Biochemist: The target is a bacterial mobilisation domain-containing protein from an Actinomycetota bacterium, possibly just one domain of it: MPRRRNYPVTLWLDEKELILLKDKVSKTPYLRSDYIRKCLLEKNITVIPGIRDLIIEFKRIGSNLDKISRLIVNDGGAQIILLEDFKSIKEDLKTTWAKLASVMKRI

The starting design is a 75-residue minibinder: EEEEEEEEEEIQEEKEEIVEEIIEMFKEAAEILKELIEEAEEGDGDYGSMLKKIDAIKKYIASVLALLEKLEALL

Co-folded model of the target and the binder:
Amino acid sequence: MPRRRNYPVTLWLDEKELILLKDKVSKTPYLRSDYIRKCLLEKNITVIPGIRDLIIEFKRIGSNLDKISRLIVNDGGAQIILLEDFKSIKEDLKTTWAKLASVMKRI
Amino acid sequence: EEEEEEEEEEIQEEKEEIVEEIIEMFKEAAEILKELIEEAEEGDGDYGSMLKKIDAIKKYIASVLALLEKLEALL
């Protein structure tokens, strides 16, 4: 697999510097290396507290949708007619995820 | 220059409020979904009540999509 970036750099930090870096990165949607690269290139850093919590809540809803879909299929009965409604919810969530991904690219 | 800094701060506060609102909407939807899971596990849920909960979840998700569009516009 061809790498876009082929030149590794090693940086050693003391404990205070590491804590500060982790704190600054945690307030952004970026991976650590992306954060450092944006700073190096003098790019704007987007700070949106809570963005990682939003992603966590999103994934929690997706997981629960998968769980109820499996329960209805496995235990069936009269509730199987709701499966179409849950599929509709999953499609709405998929659309919402696509928008979140678009927002994350613009950050 | 001082006015530009105040405007940027107001925009940043709006972004943060939008994210907090999205989180709250997802938490509300997740709670309703939890109720639906419990009803499905017991197998005795009222069909009309379950449909209302499904509709509520869809409305929360639609609200989240709208809030994400609003957030994107502020970027």
């Amino acid at each position: 697999m061809p790498r876009r970036r082929n030149y590794p750099v090693t940086l050693w930090l003391d404990e205070k510097e590491l804590i500060l870096l982790k704190d600054k990165v945690s307030k952004t949607p970026y991976l650590r290396s992306d954060y450092i690269r944006k700073c190096l290139l003098e790019k704007n850093i987007t700070v949106i507290p809570g963005i990682r919590d939003l992603i966590i809540e999103f994934k929690r809803i997706g997981s629960n949708l998968d769980k109820i879909s499996r329960l209805i299929v496995n235990d069936g009965g009269a509730q199987i007619i709701l499966l179409e409604d849950f599929k509709s919810i999953k499609e709405d969530l998929k659309t919402t995820w696509a928008k979140l991904a678009s927002v994350m690219k613009r950050i | 220059e001082e006015e530009e800094e105040e405007e940027e701060e107001e925009i940043q506060e709006e972004k943060e409020e939008i994210v907090e609102e999205i989180i709250e909407m997802f938490k509300e939807a997740a709670e309703i979904l939890k109720e639906l899971i419990e009803e499905a596990e017991e197998g005795d849920g009222d069909y009309g009540s379950m449909l209302k909960k499904i509709d509520a979840i869809k409305k929360y998700i639609a609200s989240v999509l709208a809030l994400l569009e609003k957030l994107e516009a502020l970027l």

Where do they meet?

Structural biologist: The binder's first helix runs along target residues Val47 to Leu71, and its second along Gln79 to Ile107. This mostly helical surface mixes hydrophobic side chains with polar and charged ones. Every structure and effect here is a computed prediction, without experimental confirmation.

Biochemist: Each design mutates the best binder so far, the parent. Is binding preserved with leucine 33 to arginine, glutamate 41 to glutamine, glycine 43 to aspartate and valine 64 to glutamine?

Structural biologist: No, it's predicted to fall, so the parent stays. Binder Leu33 lies against target Ile61, Asn64 and Leu65, and binder Glu41 pairs with target Lys67. Arginine may be awkward to bury there, and glutamine cannot keep that salt bridge, but the model finds no reliable placement for this design.

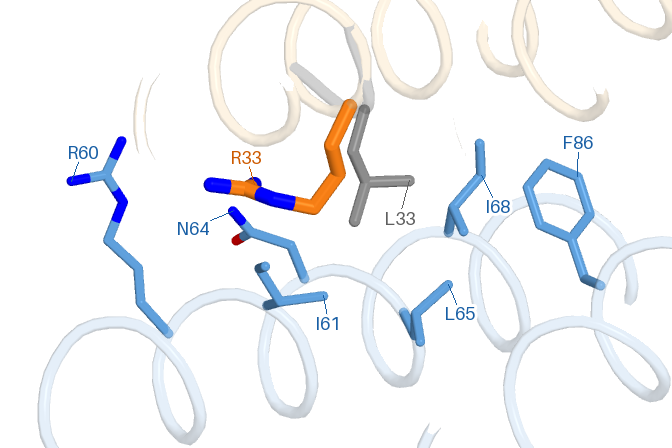
Leucine 33 to arginine, laid onto the parent's pose near target Ile61, Asn64 and Leu65, with the old side chain gray, the new orange and target residues blue. These views use one predicted model apiece and draw its polar contacts as dashes; only those that persist from model to model count as bonds in the text.

Biochemist: Should leucine 33 to glutamine alone keep, gain or lose binding?

Structural biologist: It's predicted to gain a great deal, and becomes the parent. Glutamine still rests against target Ile61 and Asn64, trades Leu65 for Ile68, and adds hydrogen bonds to Asn64 and the Ile61 backbone. It seems to suit this mixed patch by packing with its stem while its amide makes bonds leucine cannot.

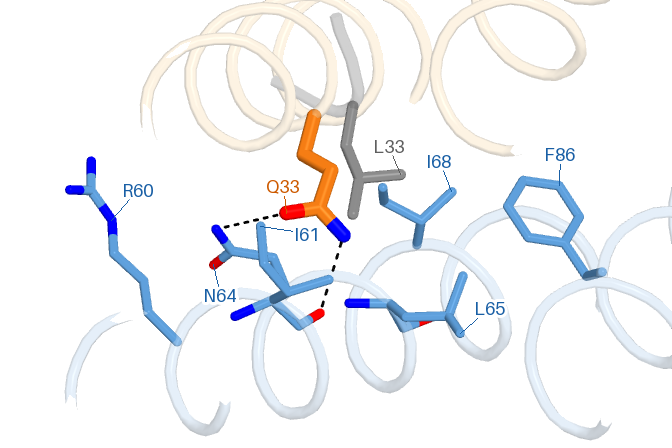
Leucine 33 to glutamine beside target Ile61, Asn64 and Ile68.

Biochemist: How would you classify alanine 40 to valine, tyrosine 47 to leucine and leucine 65 to glutamine together?

Structural biologist: Affinity-enhancing in the prediction, so all three carry forward. Binder Val40 adds target Ile72 to alanine's contact with Leu71, and binder Leu47 covers target Ile81 and Leu82 as tyrosine does. At binder position 65, leucine only leans on target Thr96 and Lys99, whereas glutamine hydrogen-bonds to Thr96 and the Asp92 backbone. The credit can't be divided.

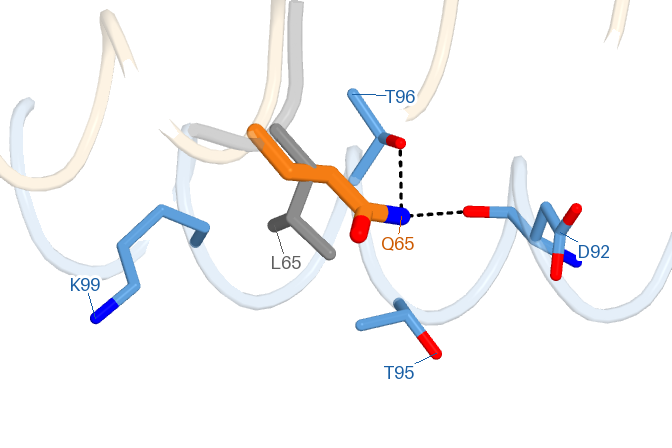
Leucine 65 to glutamine among target Asp92, Thr96 and Lys99.

Biochemist: Do phenylalanine 26 to isoleucine, alanine 29 to valine and isoleucine 61 to serine give better affinity than the parent?

Structural biologist: No, far poorer predicted affinity. Binder Ile26 meets the ring's partners, target Glu57, Phe58 and Ile61, with less surface, while binder Val29 gains contact with that isoleucine. Binder Ser61 only grazes target Asp92 and Thr96, giving up isoleucine's hold on Leu93. Shrinking two central hydrophobic side chains plausibly leaves gaps.

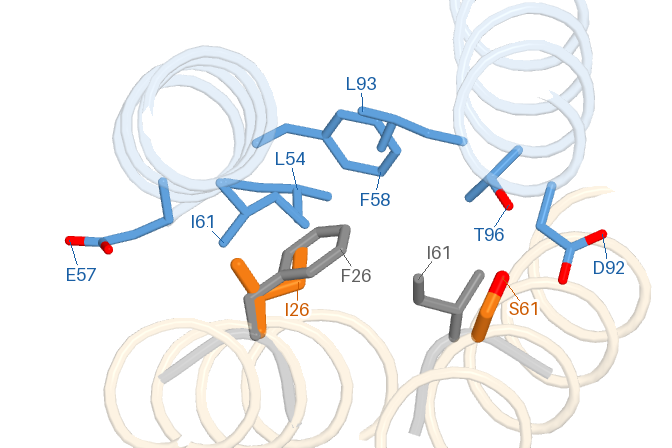
Phenylalanine 26 to isoleucine and isoleucine 61 to serine, with target Phe58, Ile61, Asp92 and Leu93.

Biochemist: With isoleucine 23 to valine, glutamine 33 to asparagine and glutamine 65 to isoleucine, is binding tightened or loosened?

Structural biologist: Loosened, by the look of the model, and the binder docks differently. Its residue 23 moves from target Asp53 and Leu54 to Trp97, residue 33 to the Phe86 backbone, and residue 65 to Phe58 and Lys59. The two glutamines' hydrogen bonds may help fix the parent's orientation.

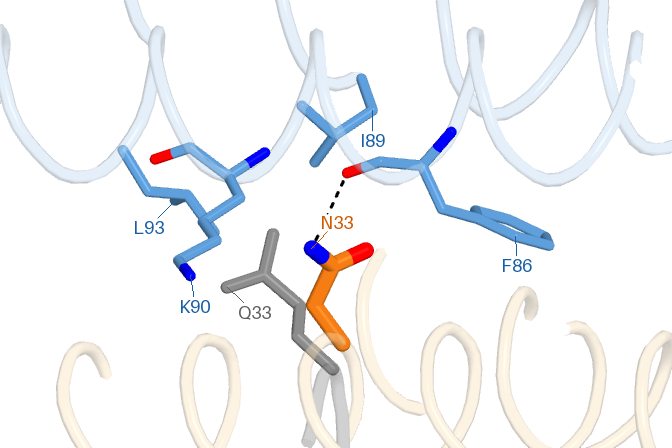
Glutamine 33 to asparagine near target Phe86, Ile89 and Leu93, with the old binder laid onto the new pose.

Biochemist: Does binding survive glutamate 16 to tryptophan, isoleucine 22 to leucine, glutamate 41 to tryptophan and glutamate 72 to tryptophan?

Structural biologist: It's predicted to drop sharply. Binder positions 16, 22 and 41 still touch just target Pro49, Leu54 and Leu71, respectively. Binder Trp72 gives up glutamate's salt bridge to target Lys99 and hydrogen bond to Ser102, though its backbone bonds to Arg106. The rings may be too bulky, but the contacts single out no culprit.

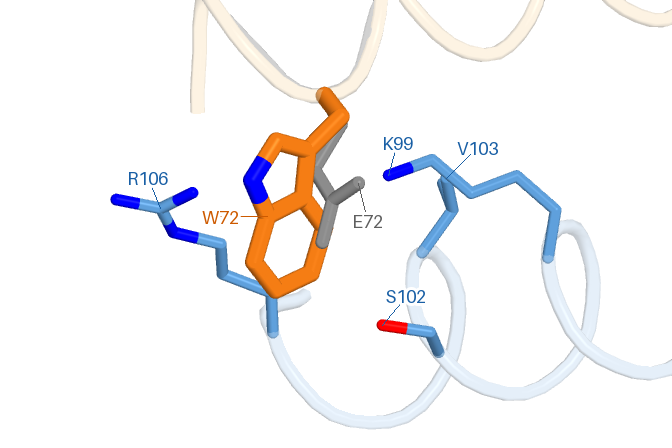
Glutamate 72 to tryptophan beside target Lys99, Ser102, Val103 and Arg106.

Biochemist: What is expected from isoleucine 23 to valine, lysine 58 to isoleucine, glutamate 69 to leucine and leucine 71 to tyrosine?

Structural biologist: Likely a large loss of binding, with no dependable pose to inspect. In the parent, Lys58 bonds to target Ser88 and Asp92, which isoleucine cannot do. Valine shortens the side chain facing target Leu54, and tyrosine enlarges the one facing Val103. Any of these could contribute.

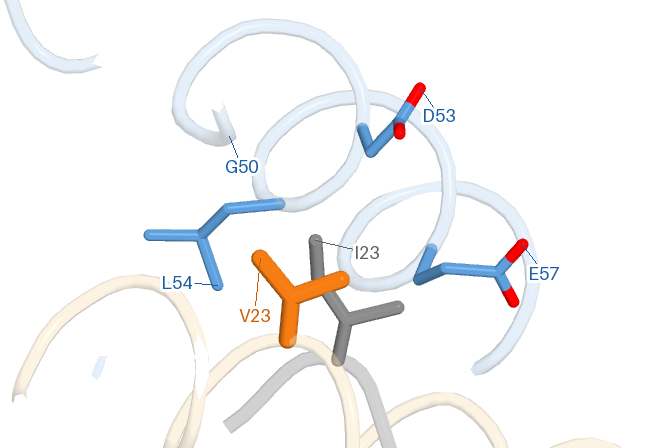
Isoleucine 23 to valine near target Asp53 and Leu54.

Biochemist: Is glutamate 72 to isoleucine enhancing, reducing or neutral?

Structural biologist: Neutral, as modelled, so the parent stays. The bonds to target Lys99 and Ser102 go, but isoleucine lies against Lys99, Val103 and Arg106. Hydrophobic contact with the valine and those long stems may compensate.

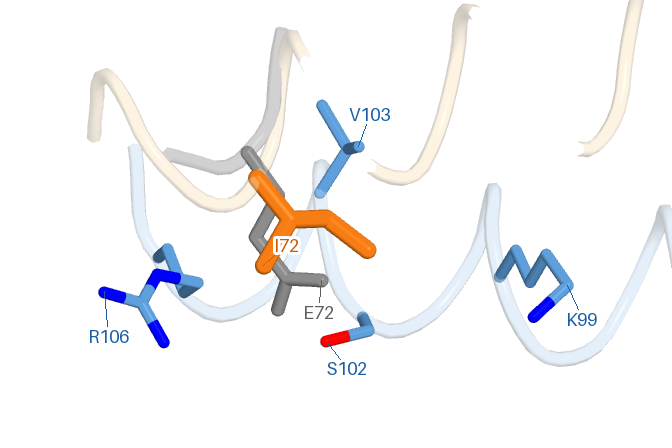
Glutamate 72 to isoleucine beside target Lys99, Val103 and Arg106.

Biochemist: Does glutamate 20 to alanine beat the parent's affinity?

Structural biologist: No, predicted affinity is about equal. Neither side chain makes lasting contact with the target.

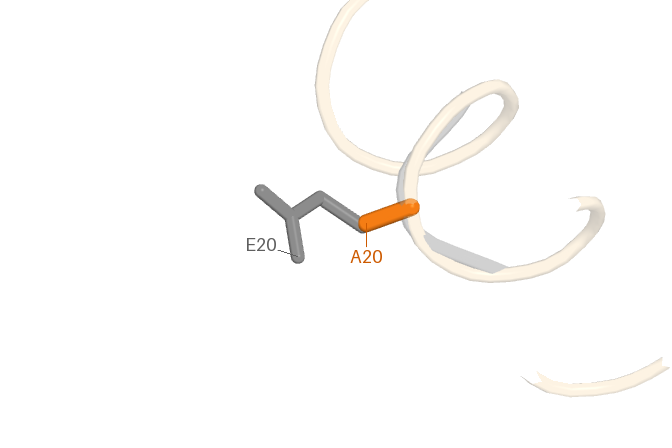
Glutamate 20 to alanine, with no target residue close enough to draw.

Biochemist: Do lysine 27 to arginine, glycine 43 to alanine and leucine 47 to histidine tighten or loosen binding?

Structural biologist: Seemingly neither, in the prediction. Binder Arg27 turns a contact with target Glu57 into a salt bridge, and binder Ala43 brushes target Gln79. Binder His47 keeps leucine's partners and hydrogen-bonds to the target's Ala78 backbone. Such bonds may merely replace ones to water.

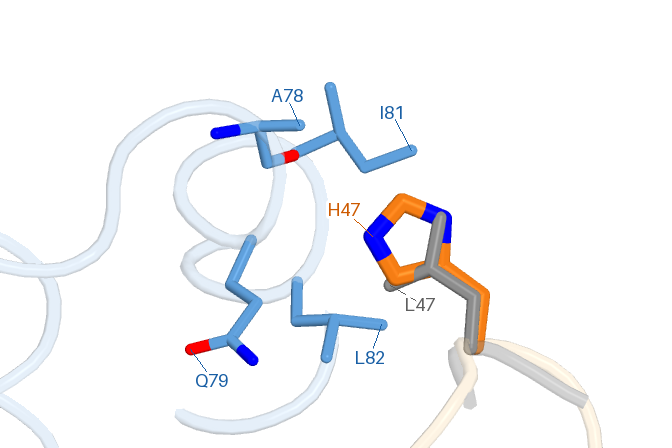
Leucine 47 to histidine beside target Ala78, Ile81 and Leu82.

Biochemist: Is binding preserved with valine 64 to glutamine alone?

Structural biologist: No, it's predicted to be greatly reduced. Valine only skims target Thr96, and glutamine has no steady partner. Elsewhere, binder Lys58 swaps target Ser88 and Asp92 for Asp85. These changes hardly explain so large an effect; perhaps valine supports the binder's own packing.

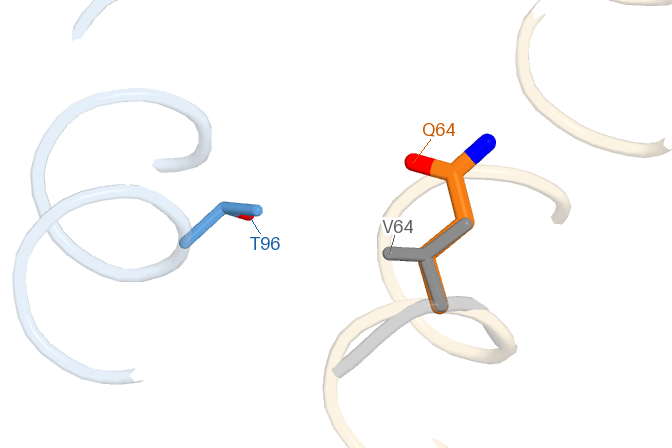
Valine 64 to glutamine near target Thr96.

Biochemist: Should glutamate 1 to serine keep, gain or lose binding?

Structural biologist: It's expected to keep it. The binder's first residue stays clear of the target either way.

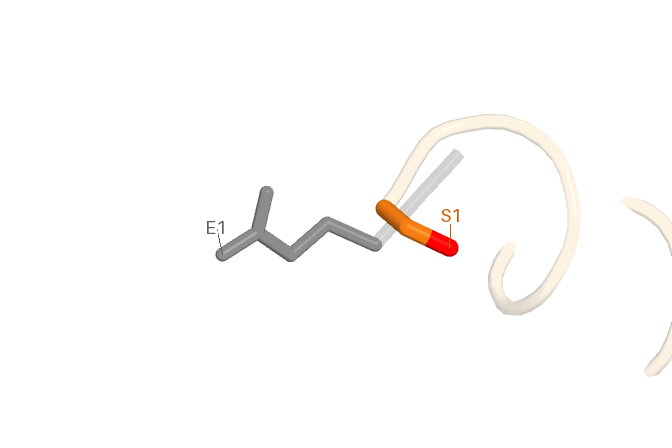
Glutamate 1 to serine, with no target residue within drawing range.

Biochemist: How does lysine 27 to histidine classify?

Structural biologist: Neutral for predicted affinity. Histidine lies against target Glu57 as lysine does and adds a hydrogen bond, so this position appears to accept different polar side chains.

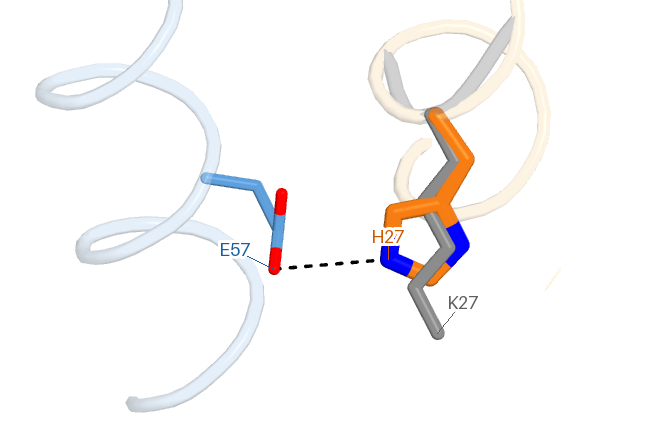
Lysine 27 to histidine beside target Glu57.

Biochemist: Is affinity better with phenylalanine 26 to tyrosine, valine 40 to isoleucine, glutamate 41 to isoleucine and glutamate 69 to glycine?

Structural biologist: No, it's computed to be much poorer. The first three keep their partners, so the contacts explain little. Binder Gly69 nearly loses target Lys99, and binder Lys58 loses its bridge to target Asp92. Glycine may weaken the helix, or tyrosine's hydroxyl may be uncomfortable beside target Phe58 and Ile61.

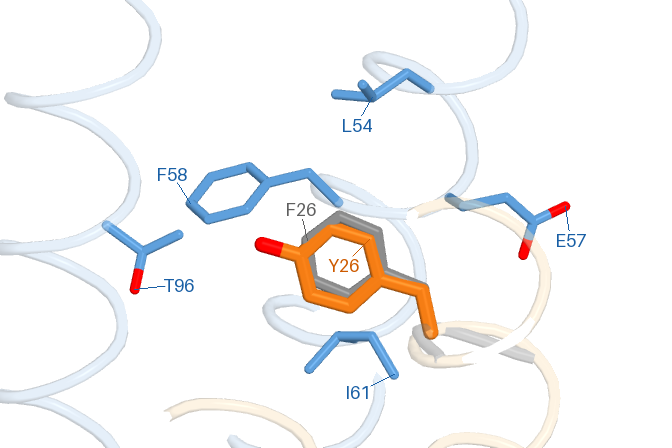
Phenylalanine 26 to tyrosine among target Glu57, Phe58 and Ile61.

Biochemist: Does glutamate 41 to lysine tighten or loosen it?

Structural biologist: Neither, by the prediction. Lysine keeps the contact with target Leu71 while placing a positive charge near target Lys67. Flexible side chains and surrounding water may soften the repulsion.

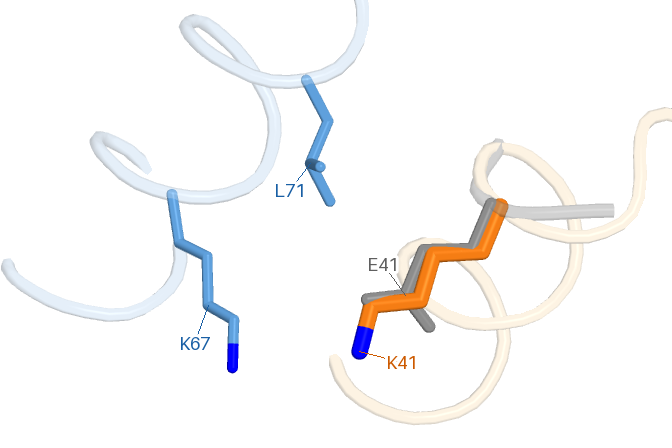
Glutamate 41 to lysine near target Lys67 and Leu71.

Biochemist: Does binding hold with glutamate 16 to methionine, isoleucine 23 to tryptophan, phenylalanine 26 to glutamine and leucine 68 to phenylalanine?

Structural biologist: No, the predicted loss is severe, and the placement is uncertain. The design removes the ring that meets target Phe58 and Ile61, and adds bulk where binder Ile23 meets target Leu54 and binder Leu68 meets target Leu100. That could spoil the fit of both helices.

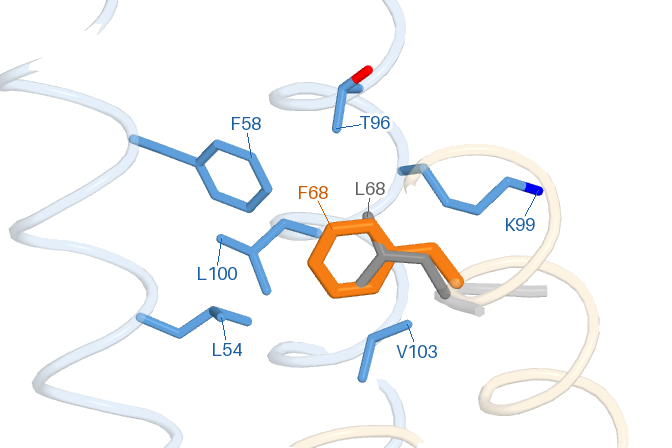
Leucine 68 to phenylalanine near target Lys99, Leu100 and Val103.

Biochemist: What should glutamine 33 to asparagine, valine 40 to leucine and glutamate 72 to isoleucine do to binding?

Structural biologist: They're likely to weaken it. Binder Asn33 still touches target Asn64 and Ile68 but loses both hydrogen bonds, presumably being one carbon too short. Binder Leu40 reaches additionally to target Ile68 and Gln79. Since the mutation at 72 is neutral alone, suspicion falls on the other two.

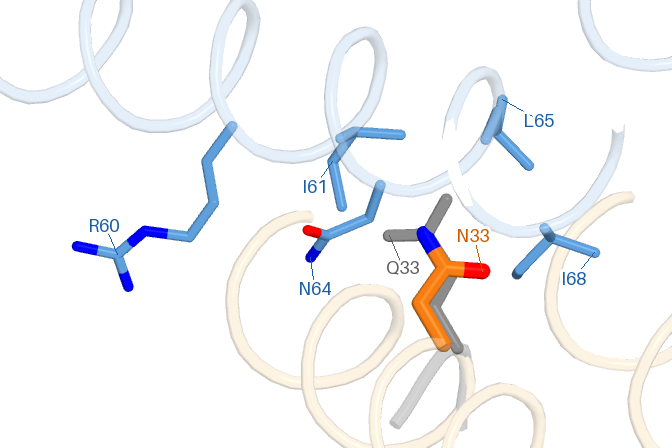
Glutamine 33 to asparagine near target Ile61, Asn64 and Ile68.

Biochemist: Where would you class glutamate 69 to glutamine?

Structural biologist: As neutral in the model. Contact with target Lys99 becomes marginal, suggesting that this charge contributes little.

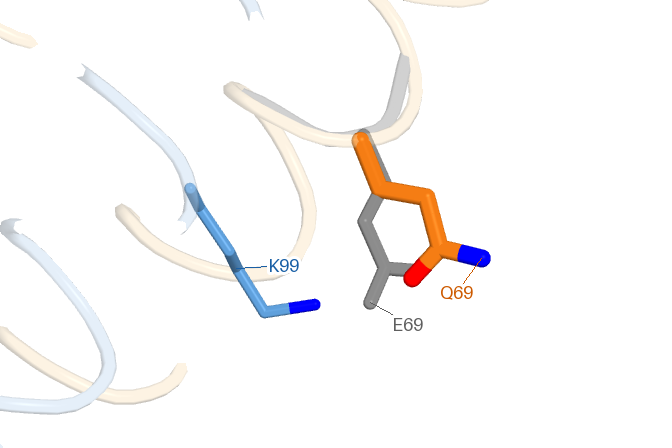
Glutamate 69 to glutamine beside target Lys99.

Biochemist: Do glutamate 1 to serine, isoleucine 22 to valine, alanine 29 to isoleucine and glutamate 72 to isoleucine improve on the parent?

Structural biologist: Yes, predicted affinity is better, and all four are kept. Binder Ile29 sits against target Ile61, which alanine scarcely reaches, and binder Val22 retains target Leu54. Binder Ile72 replaces polar bonds with packing along target Lys99 to Arg106. The mutations at 1 and 72 are each neutral alone, so fuller hydrophobic contact at 29 is a plausible but unisolated cause. Binder Lys58 again switches to target Asp85, so that shift needn't be harmful.

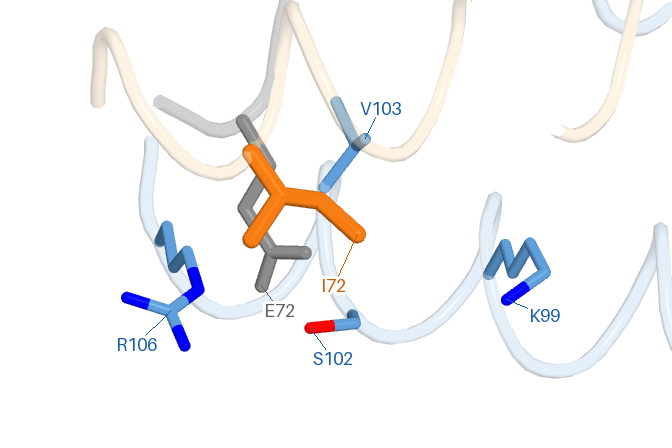
Glutamate 72 to isoleucine with target Lys99, Ser102, Val103 and Arg106.

Biochemist: Which design is best overall?

Structural biologist: That last one, predicted to bind far better than the start, with a confidently modelled interface: SEEEEEEEEEIQEEKEEIVEEVIEMFKEIAEIQKELIEEVEEGDGDLGSMLKKIDAIKKYIASVQALLEKLIALL

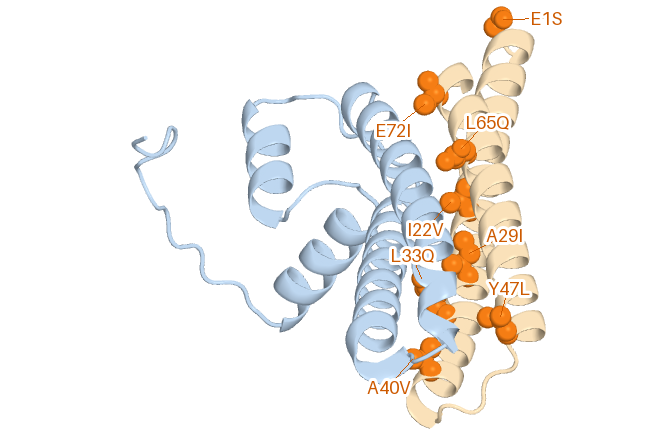
The final complex, target pale blue and binder pale orange, with side chains that differ from the start as orange spheres.

Biochemist: What does this target want from a binder?

Structural biologist: The predictions favor hydrophobic packing anchored by well-placed amides. The clearest preference is binder Gln33, bonding to target Asn64 and the Ile61 backbone. Binder Gln65 plays a similar role at target Thr96, though its benefit isn't isolated.

Around them, the favored binder puts Val22, Ile23, Phe26 and Ile29 over target Leu54, Phe58 and Ile61, and Val40 against target Leu71 and Ile72. Its second helix lays aliphatic side chains at 47, 54, 61, 68 and 72 along target Leu82 to Val103, with Lys58 near target Asp85 and Asp92. Binder positions 1, 20, 27, 41, 69 and 72 each tolerate a single substitution, and extra peripheral bonds bring no evident gain.

The predictions argue against glutamine at binder position 64. Less firmly, because those mutations come in groups, they disfavor asparagine or arginine at 33, shrinking 23, 26 or 61, replacing Phe26 with something more polar, glycine within a helix, and adding large aromatic rings along the interface.